The target was an ArsR family transcriptional regulator from Alphaproteobacteria.

Target sequence: MTEGFRDFTAESRRVFILRLLVEDGGSLNESVIFRGSEHGFSKRTTRDEIRADLDLLRERGCVTEEWFKGKLRVVSITDRGTDAAQGKIFVAGVEQSRWEDR

Starting binder sequence: SKLEIKAEKIRKKLLREYGSDSFLLRVALEVLREMVVEFLEEALEEGIPLEEGLKGLKELVEAFAKTSGLPPEVAEEFYREMAREYIEEHAR

The two are predicted to dock like this:
């Protein structure tokens, strides 16, 4: 039972996802987010982890989602998510840090 | 598979043509290649009529382009090249 401990890798992965969305102009489908995370964050990234990240980010108000033809999840960043990506606000479960790679 | 090999060649050609400096372009095109190959191989295996397979391919690529960050002109060229390869493979 260690679920009370912060998972810093997941928090870093989540802010990576938000930054990826900001760089694209705000919306990406889940498959692009998954492969983008695998290549740009960690080769050990799994699709289940990405699905959980997107669920958390939605729950925190950082993204919205819609389903294209019922099968393709399309994820869009919100103003709150943009602020979190830039480190301007703290969001539980999302790493707060300066966006130095821009 | 022959389609997988040809799709990879087309992906590399498009990366060279469109200047592969964009991380998102590289990622989106990799995803599109994977989805298209899977779709076309299933269509050939199931014996789907050529016209039905081509319609499905067009619909898949159009839907992907709207939701991927991939420039529409890149997606359209990938569609054309893969459609040509699919027609040739279907004729064998």
């Amino acid at each position: 039972m260690t679920e009370g401990f912060r998972d810093f890798t997941a928090e870093s992965r989540r802010v990576f996802i938000l930054r990826l969305l900001v760089e694209d102009g705000g919306s990406l489908n889940e498959s692009v987010i998954f492969r983008g995370s695998e290549h740009g964050f960690s080769k050990r990234t799994t699709r289940d982890e990405i699905r959980a990240d997107l669920d958390l980010l939605r729950e925190r108000g950082c993204v919205t989602e819609e389903w294209f033809k019922g099968k393709l999840r399309v994820v869009s960043i919100t103003d709150r998510g943009t602020d979190a990506a830039q480190g301007k606000i703290f969001v539980a479960g999302v790493e707060q840090s300066r966006w130095e790679d821009r | 598979s022959k389609l997988e090999i040809k799709a990879e060649k087309i992906r590399k050609k498009l990366l060279r043509e469109y200047g592969s400096d964009s991380f998102l372009l590289r990622v989106a095109l990799e995803v599109l290649r994977e989805m298209v190959v899977e779709f076309l191989e299933e269509a050939l295996e199931e014996g789907i009529p050529l016209e039905e397979g081509l319609k499905g391919l067009k619909e898949l690529v159009e839907a992907f382009a709207k939701t991927s960050g991939l420039p529409p002109e890149v997606a359209e060229e990938f569609y054309r090249e893969m459609a040509r390869e699919y027609i040739e493979e279907h004729a064998r």

All structures and binding effects described here were computed, and none was measured.

## Candidate 1: F23L+A28Y+E30D

The binder substitutions F23L+A28Y+E30D were predicted to be strongly deleterious relative to the starting design, which served as the baseline. Binder F23 had rested against target L20, G36, H39 and G40, binder E30 had hydrogen-bonded to that same histidine, and binder A28 had just grazed target V32. The candidate could not be placed reliably on the target, so the loss could not be traced to any one change.

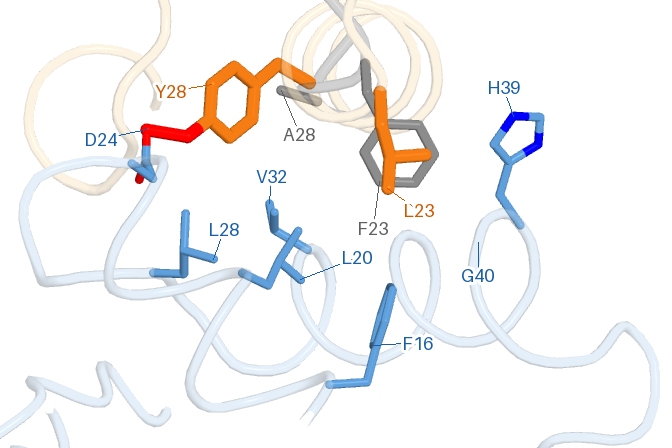
F23L and A28Y, with old side chains in gray, new ones in orange and target residues, including L20, D24, V32 and H39, in blue. Each close-up shows one of several predicted models, with close polar atoms joined by dashes; some don't hold up in repeat predictions, and the text doesn't count them.

## Candidate 2: A63L

A63L was expected to enhance affinity and was carried forward. In binder helix 3, alanine had reached only target F68, whereas leucine lay against both F68 and L72. The longer side chain probably covered more of this hydrophobic patch.

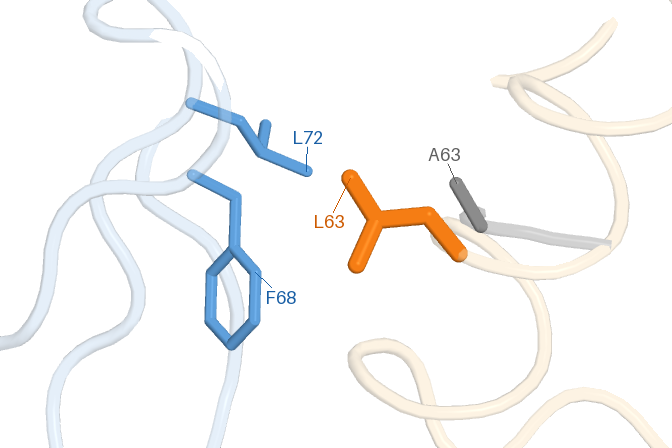
A63L beside target F68 and L72.

## Candidate 3: V27I+F64Y

V27I+F64Y gave a much poorer predicted binder than the baseline. Binder V27, in helix 2, had fitted against target V32, R35 and G36, while binder F64 met the same valine from helix 3. No dependable binding mode emerged. Both replacements added bulk and may have crowded a closely fitted region.

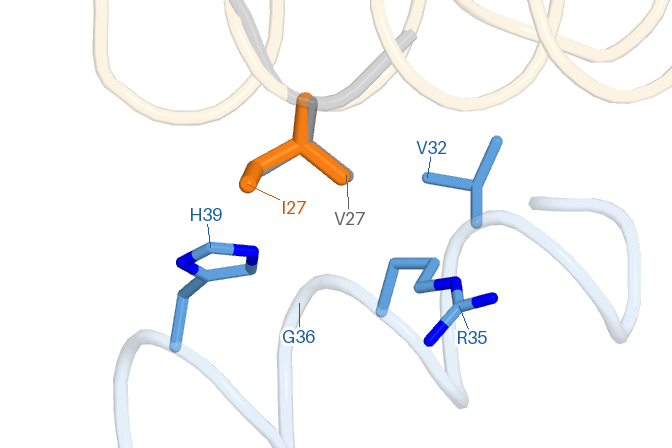
V27I among target V32, R35, G36 and H39.

## Candidate 4: F23N+E34D

F23N+E34D was expected to reduce affinity sharply. It removed the binder's aromatic ring from the surface around target L20 and H39, and shortened the acid that paired with target R35. The modelled complex was too uncertain to interpret, although a small, polar asparagine seemed unlikely to replace the ring's packing.

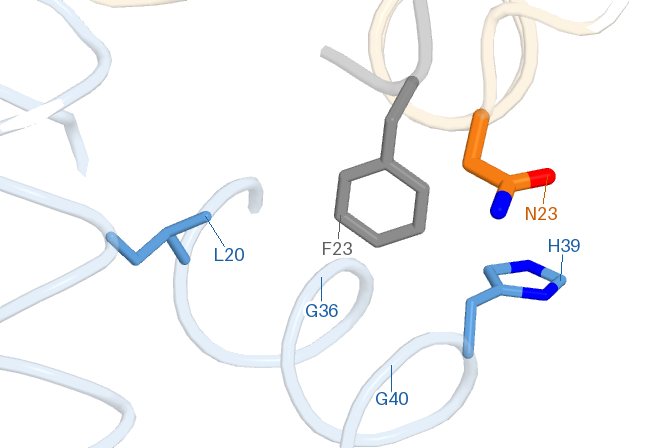
F23N with target L20, G36, H39 and G40.

## Candidate 5: E30D

On its own, E30D was predicted to be deleterious. Glutamate had lain along target H39 and hydrogen-bonded to it; aspartate instead formed a salt bridge with target R35, and binder F23 lost contact with target L20. Since the charge was conserved, the extra reach of glutamate appeared to matter.

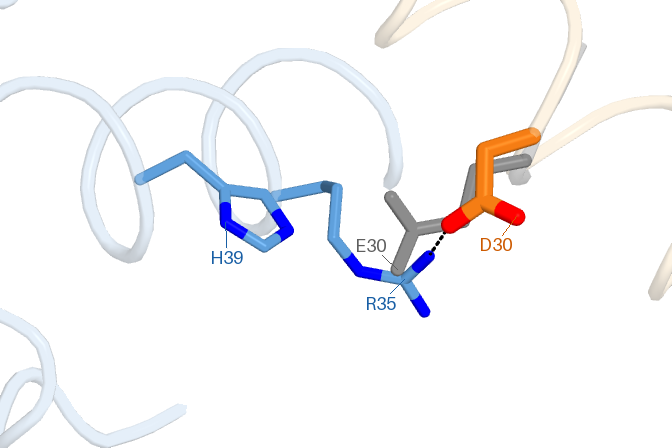
E30D near target R35 and H39.

## Candidate 6: L24N

A large loss of predicted affinity followed from L24N. This helix 2 leucine had contacted target L20 and D24, and with asparagine the binder had no well-defined position. The two side chains are similar in size, which suggested that the loss of hydrophobic character was responsible.

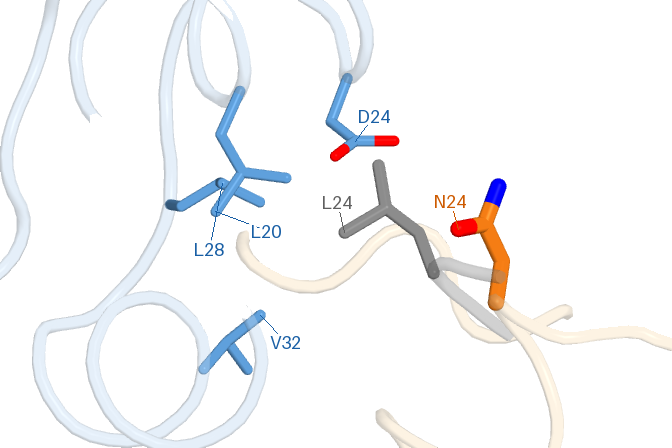
L24N alongside target L20, D24, L28 and V32.

## Candidate 7: E30D+V31F

E30D+V31F was predicted to be strongly deleterious. Binder V31 had nestled among target S31, V32 and R35. In the candidate the binder shifted, bringing its F31 against target E30, S31, F34 and R47 and pairing its D30 with target R47. New contacts formed with target K71 and L72, but binder F23 and L24 both left target L20. The ring was plausibly too large for the valine's site.

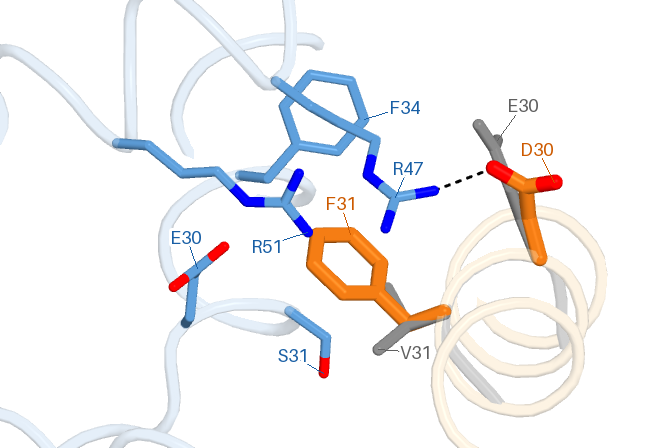
V31F and E30D near target E30, S31, F34 and R47, with the old binder superimposed on the new pose.

## Candidate 8: M35Y+T67S

M35Y+T67S produced a better predicted binder and became the baseline. Binder M35, in helix 2, had made no persistent contact, whereas tyrosine leaned on target S31 and hydrogen-bonded to it. In helix 3, serine preserved threonine's hydrogen bonds to target N29 and its contact with target V74. Binder E30 also gained a salt bridge to target R35, and binder F64 exchanged target V32 for N29. The tyrosine offered a likely explanation, but neither substitution was tested alone.

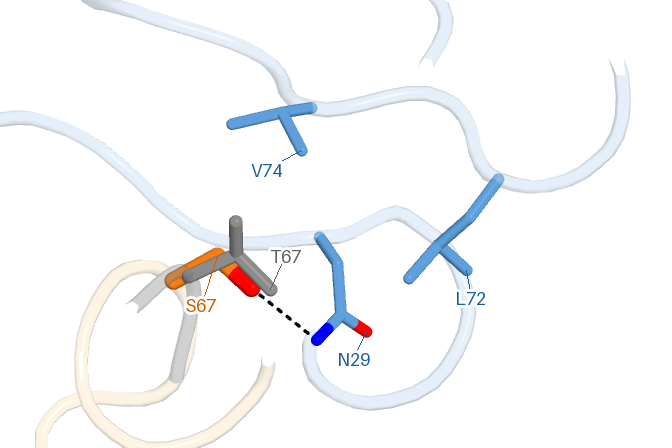
T67S with target N29, L72 and V74.

## Candidate 9: F23Q

F23Q was expected to reduce affinity greatly. Where phenylalanine had spanned the surface from target L20 to G40, glutamine only brushed H39. Binder L24 also lost target L20, and binder E30 lost its hydrogen bond to target H39, suggesting that the ring helped to seat its neighbours.

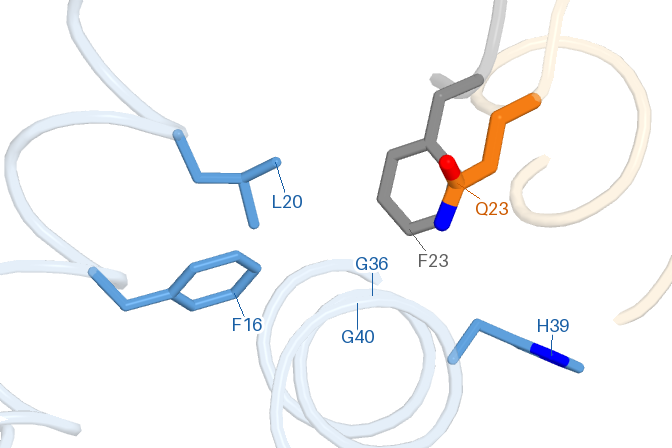
F23Q among target F16, L20, G36, H39 and G40.

## Candidate 10: E30R

The charge reversal E30R was predicted to be highly deleterious. Arginine still touched target R35, but like charges now replaced the salt bridge, and the bond to target H39 disappeared. Binder F23 and L24 also separated from target L20. Electrostatic repulsion probably added to the cost of these lost interactions.

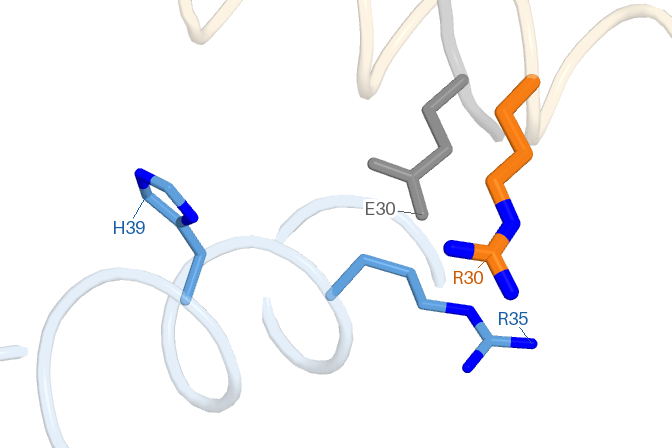
E30R beside target R35 and H39.

## Candidate 11: F23K+E30K+E34K

F23K+E30K+E34K yielded a far poorer predicted binder. The lysines replaced the aromatic ring and both acids that had paired with target R35, and no credible complex was obtained. Lost packing and positive charge facing the arginine could both have contributed.

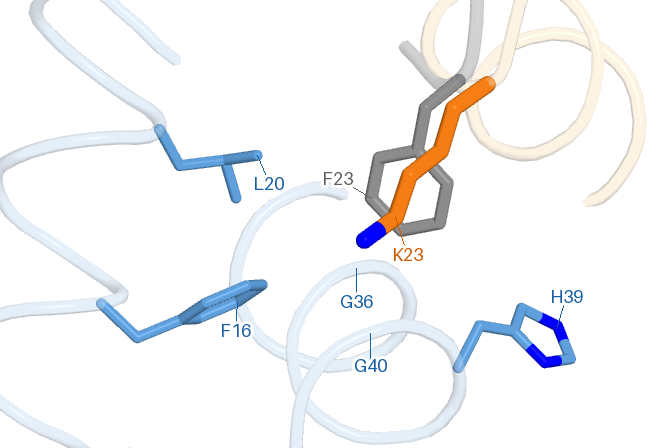
F23K near target L20, G36, H39 and G40, with the candidate superimposed on the earlier design's pose.

## Candidate 12: V31Y+Y35T

Predicted affinity fell steeply with V31Y+Y35T. Binder V31 and Y35 had both contacted target S31, the tyrosine also through a hydrogen bond, but the candidate's placement was uncertain. As in candidate 7, a ring at binder position 31 may have been too bulky, while threonine was probably too short to reach the serine.

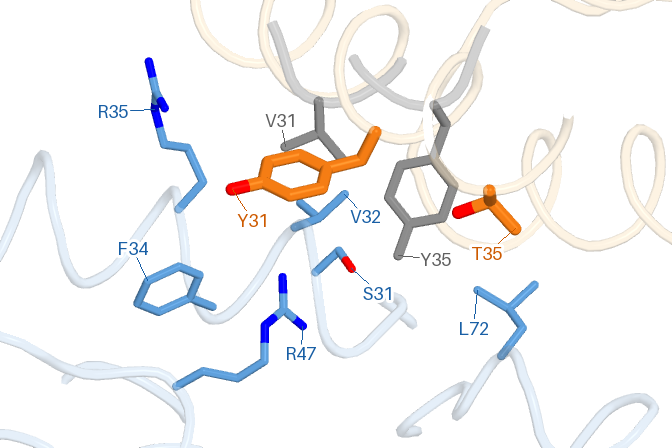
V31Y and Y35T with target S31, V32, F34 and R35.

## Candidate 13: E30K

E30K was predicted to be strongly deleterious. It removed the carboxylate that had linked target R35 and H39, and left no trustworthy binding geometry. Together with E30R, this pointed to an intolerance of positive charge at binder position 30.

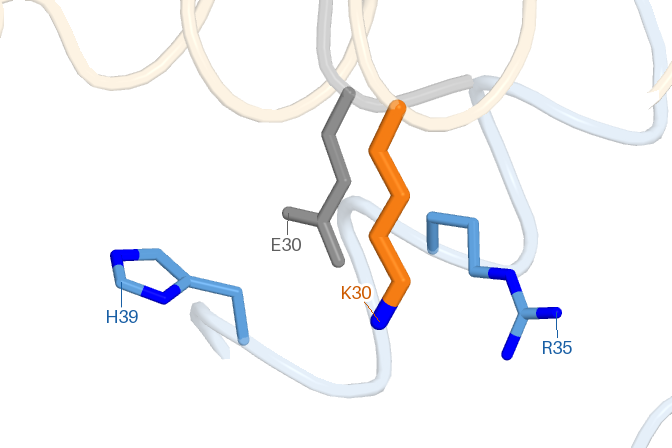
E30K next to target R35 and H39.

## Candidate 14: G69S

G69S was predicted to be beneficial and joined the baseline. In the loop after binder helix 3, glycine had hydrogen-bonded to target D24 through its backbone. Serine engaged that aspartate through its side chain, and binder F64 regained contact with target V32. The hydroxyl may have been a better-placed donor for the carboxylate.

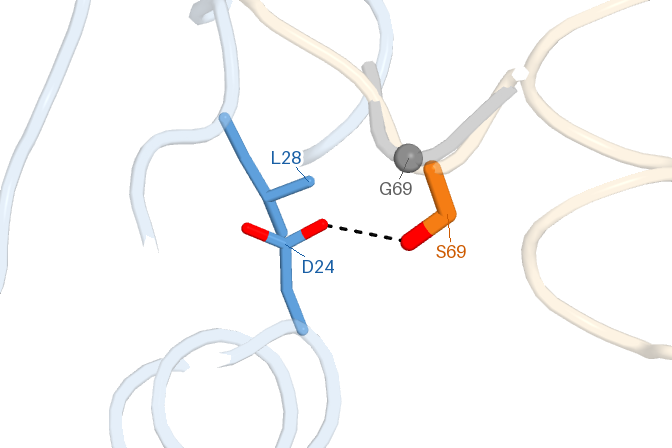
G69S beside target D24 and L28.

## Candidate 15: F23L

F23L alone gave a much poorer predicted binder. Leucine made only glancing contact with target F16, L20, G36, H39 and G40, and a new contact between binder V27 and target H39 did not compensate. Hydrophobicity therefore seemed insufficient. Glycines leave the backbone of a helix exposed, and a broad, flat ring probably covered this surface better than a branched chain.

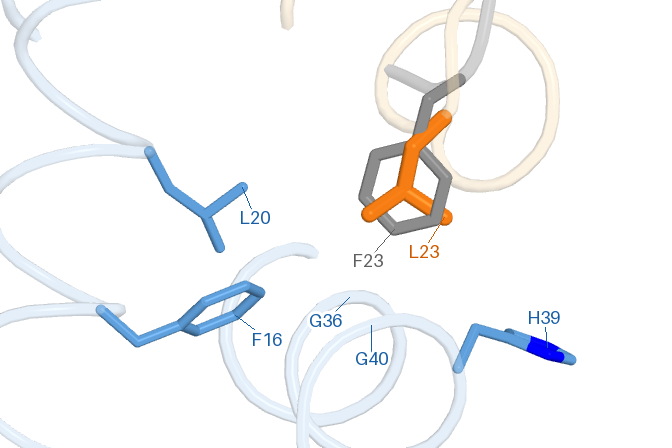
F23L with target F16, L20, G36, H39 and G40.

## Candidate 16: F23H+L24R+E30Y

F23H+L24R+E30Y was expected to reduce affinity severely. In the baseline, binder F23 and E30 both engaged target H39, and binder L24 now lay against target E23 and D24. Although an arginine might have paired with those acids, no reliable arrangement was found, and the effects of the three changes could not be separated.

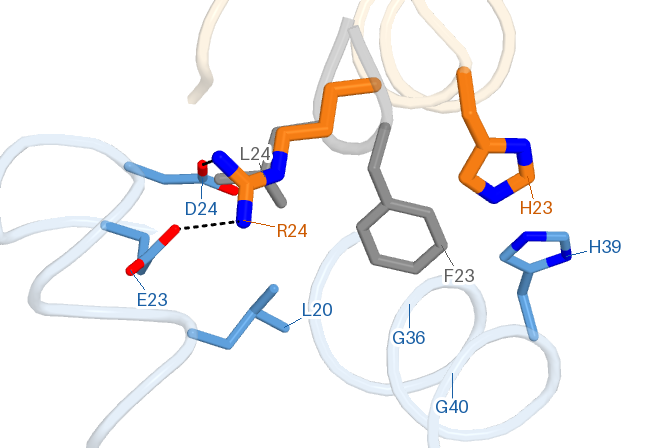
L24R and F23H near target L20, E23, D24 and H39.

## Candidate 17: V27I+F64R

V27I+F64R was predicted to be highly deleterious. Binder V27 and F64 had converged on target V32, with the phenylalanine also touching target N29; the new contacts could not be established. Burying a charge beside the target valine would probably be costly, but V27I, shared with candidate 3, might equally have explained both losses.

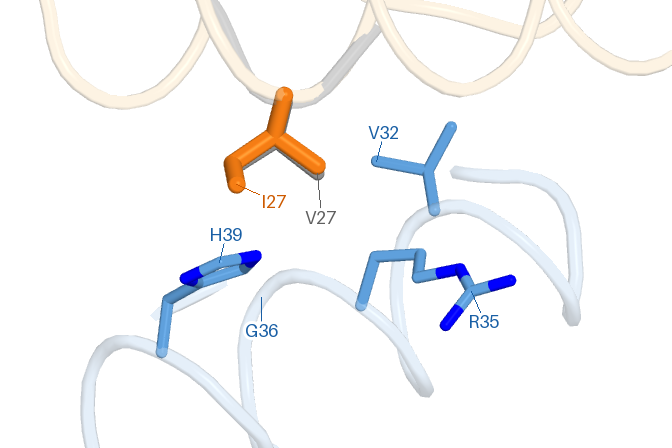
V27I alongside target V32, R35, G36 and H39.

## Candidate 18: A28K+E34D+P71D

A28K+E34D+P71D was expected to enhance affinity and became the baseline. Where binder A28 had scarcely reached target V32, lysine lay against it and formed a salt bridge with target D24, using both its hydrocarbon stem and its charged tip. Binder D34 retained the bridge to target R35, and loop position 71 made no stable contact before or after.

Elsewhere, binder S69 gained a hydrogen bond to the backbone of target S27, and binder S67 met target F68. Against this, binder E59 lost its bridge to target K69, and binder R33 approached the like-charged target R35. The lysine was the most plausible source of the gain, although its effect was not isolated.

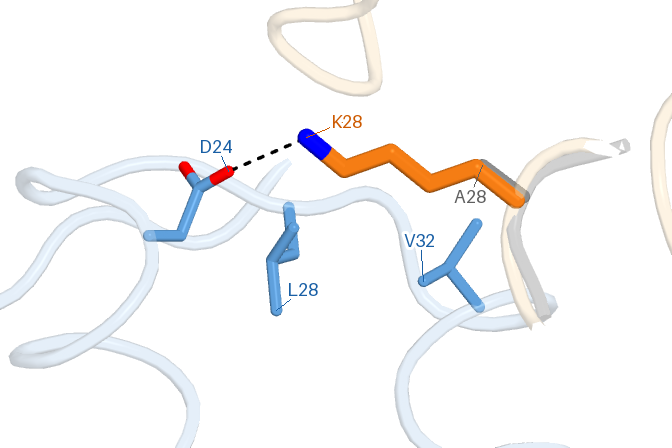
A28K with target D24, L28 and V32.

## Candidate 19: K28F+E46R

K28F+E46R resulted in a far poorer predicted binder. Phenylalanine contacted target L28 and V32 but gave up the salt bridge to target D24, and binder S67 lost hydrogen bonds to target N29. Binder position 46 had no lasting target contact in either form. The lost polar interactions thus probably outweighed the added hydrophobic packing.

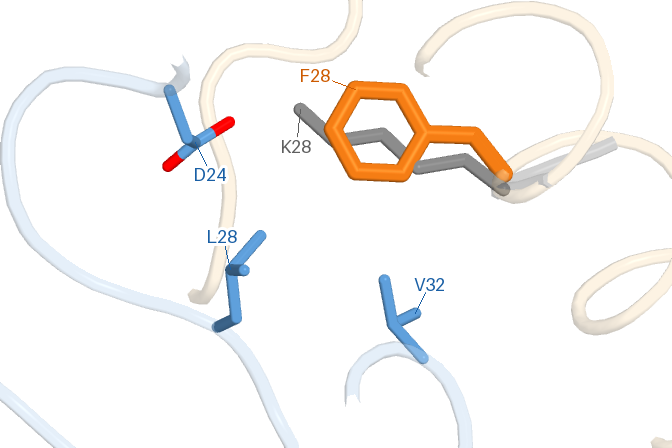
K28F with target D24, L28 and V32.

## The resulting design

Candidate 18 was the best design overall and a far better predicted binder than the starting sequence. It carried A28K+E34D+M35Y+A63L+T67S+G69S+P71D.

Final binder sequence: SKLEIKAEKIRKKLLREYGSDSFLLRVKLEVLRDYVVEFLEEALEEGIPLEEGLKGLKELVELFAKSSSLDPEVAEEFYREMAREYIEEHAR

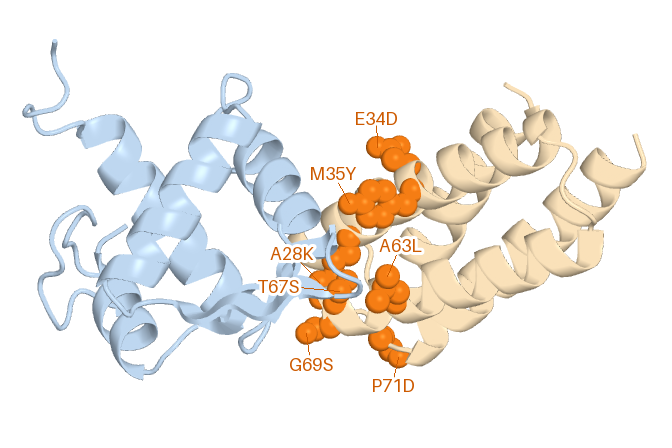
The whole final complex, with the target in pale blue, the binder in pale orange and side chains that differ from the start as orange spheres.

The final interface, which was modelled with confidence, rested on binder helix 2, helix 3 and the following loop. On helix 2, the predictions favored phenylalanine at position 23 over target L20, G36, H39 and G40, a hydrophobic leucine at 24, and compact valines at 27 and 31 against target V32. They also favored acids facing target R35: glutamate at binder position 30, long enough to engage target H39 as well, and either acid at 34. Binder K28, reaching target D24, and binder Y35, reaching target S31, were each supported only as part of a combination.

Beyond helix 2, the preferred binder had leucine at 63 on the target's F68 and L72 patch, retained phenylalanine at 64, and used small hydroxyl-bearing residues at 67 and 69 to hydrogen-bond with target N29 and D24. The predictions argued against aliphatic or polar replacements at binder position 23, polar residues at 24, and a shorter or positively charged side chain at 30. On the weaker evidence of combined substitutions, they also disfavored aromatic rings at 28 and 31, isoleucine at 27, and tyrosine or arginine at 64.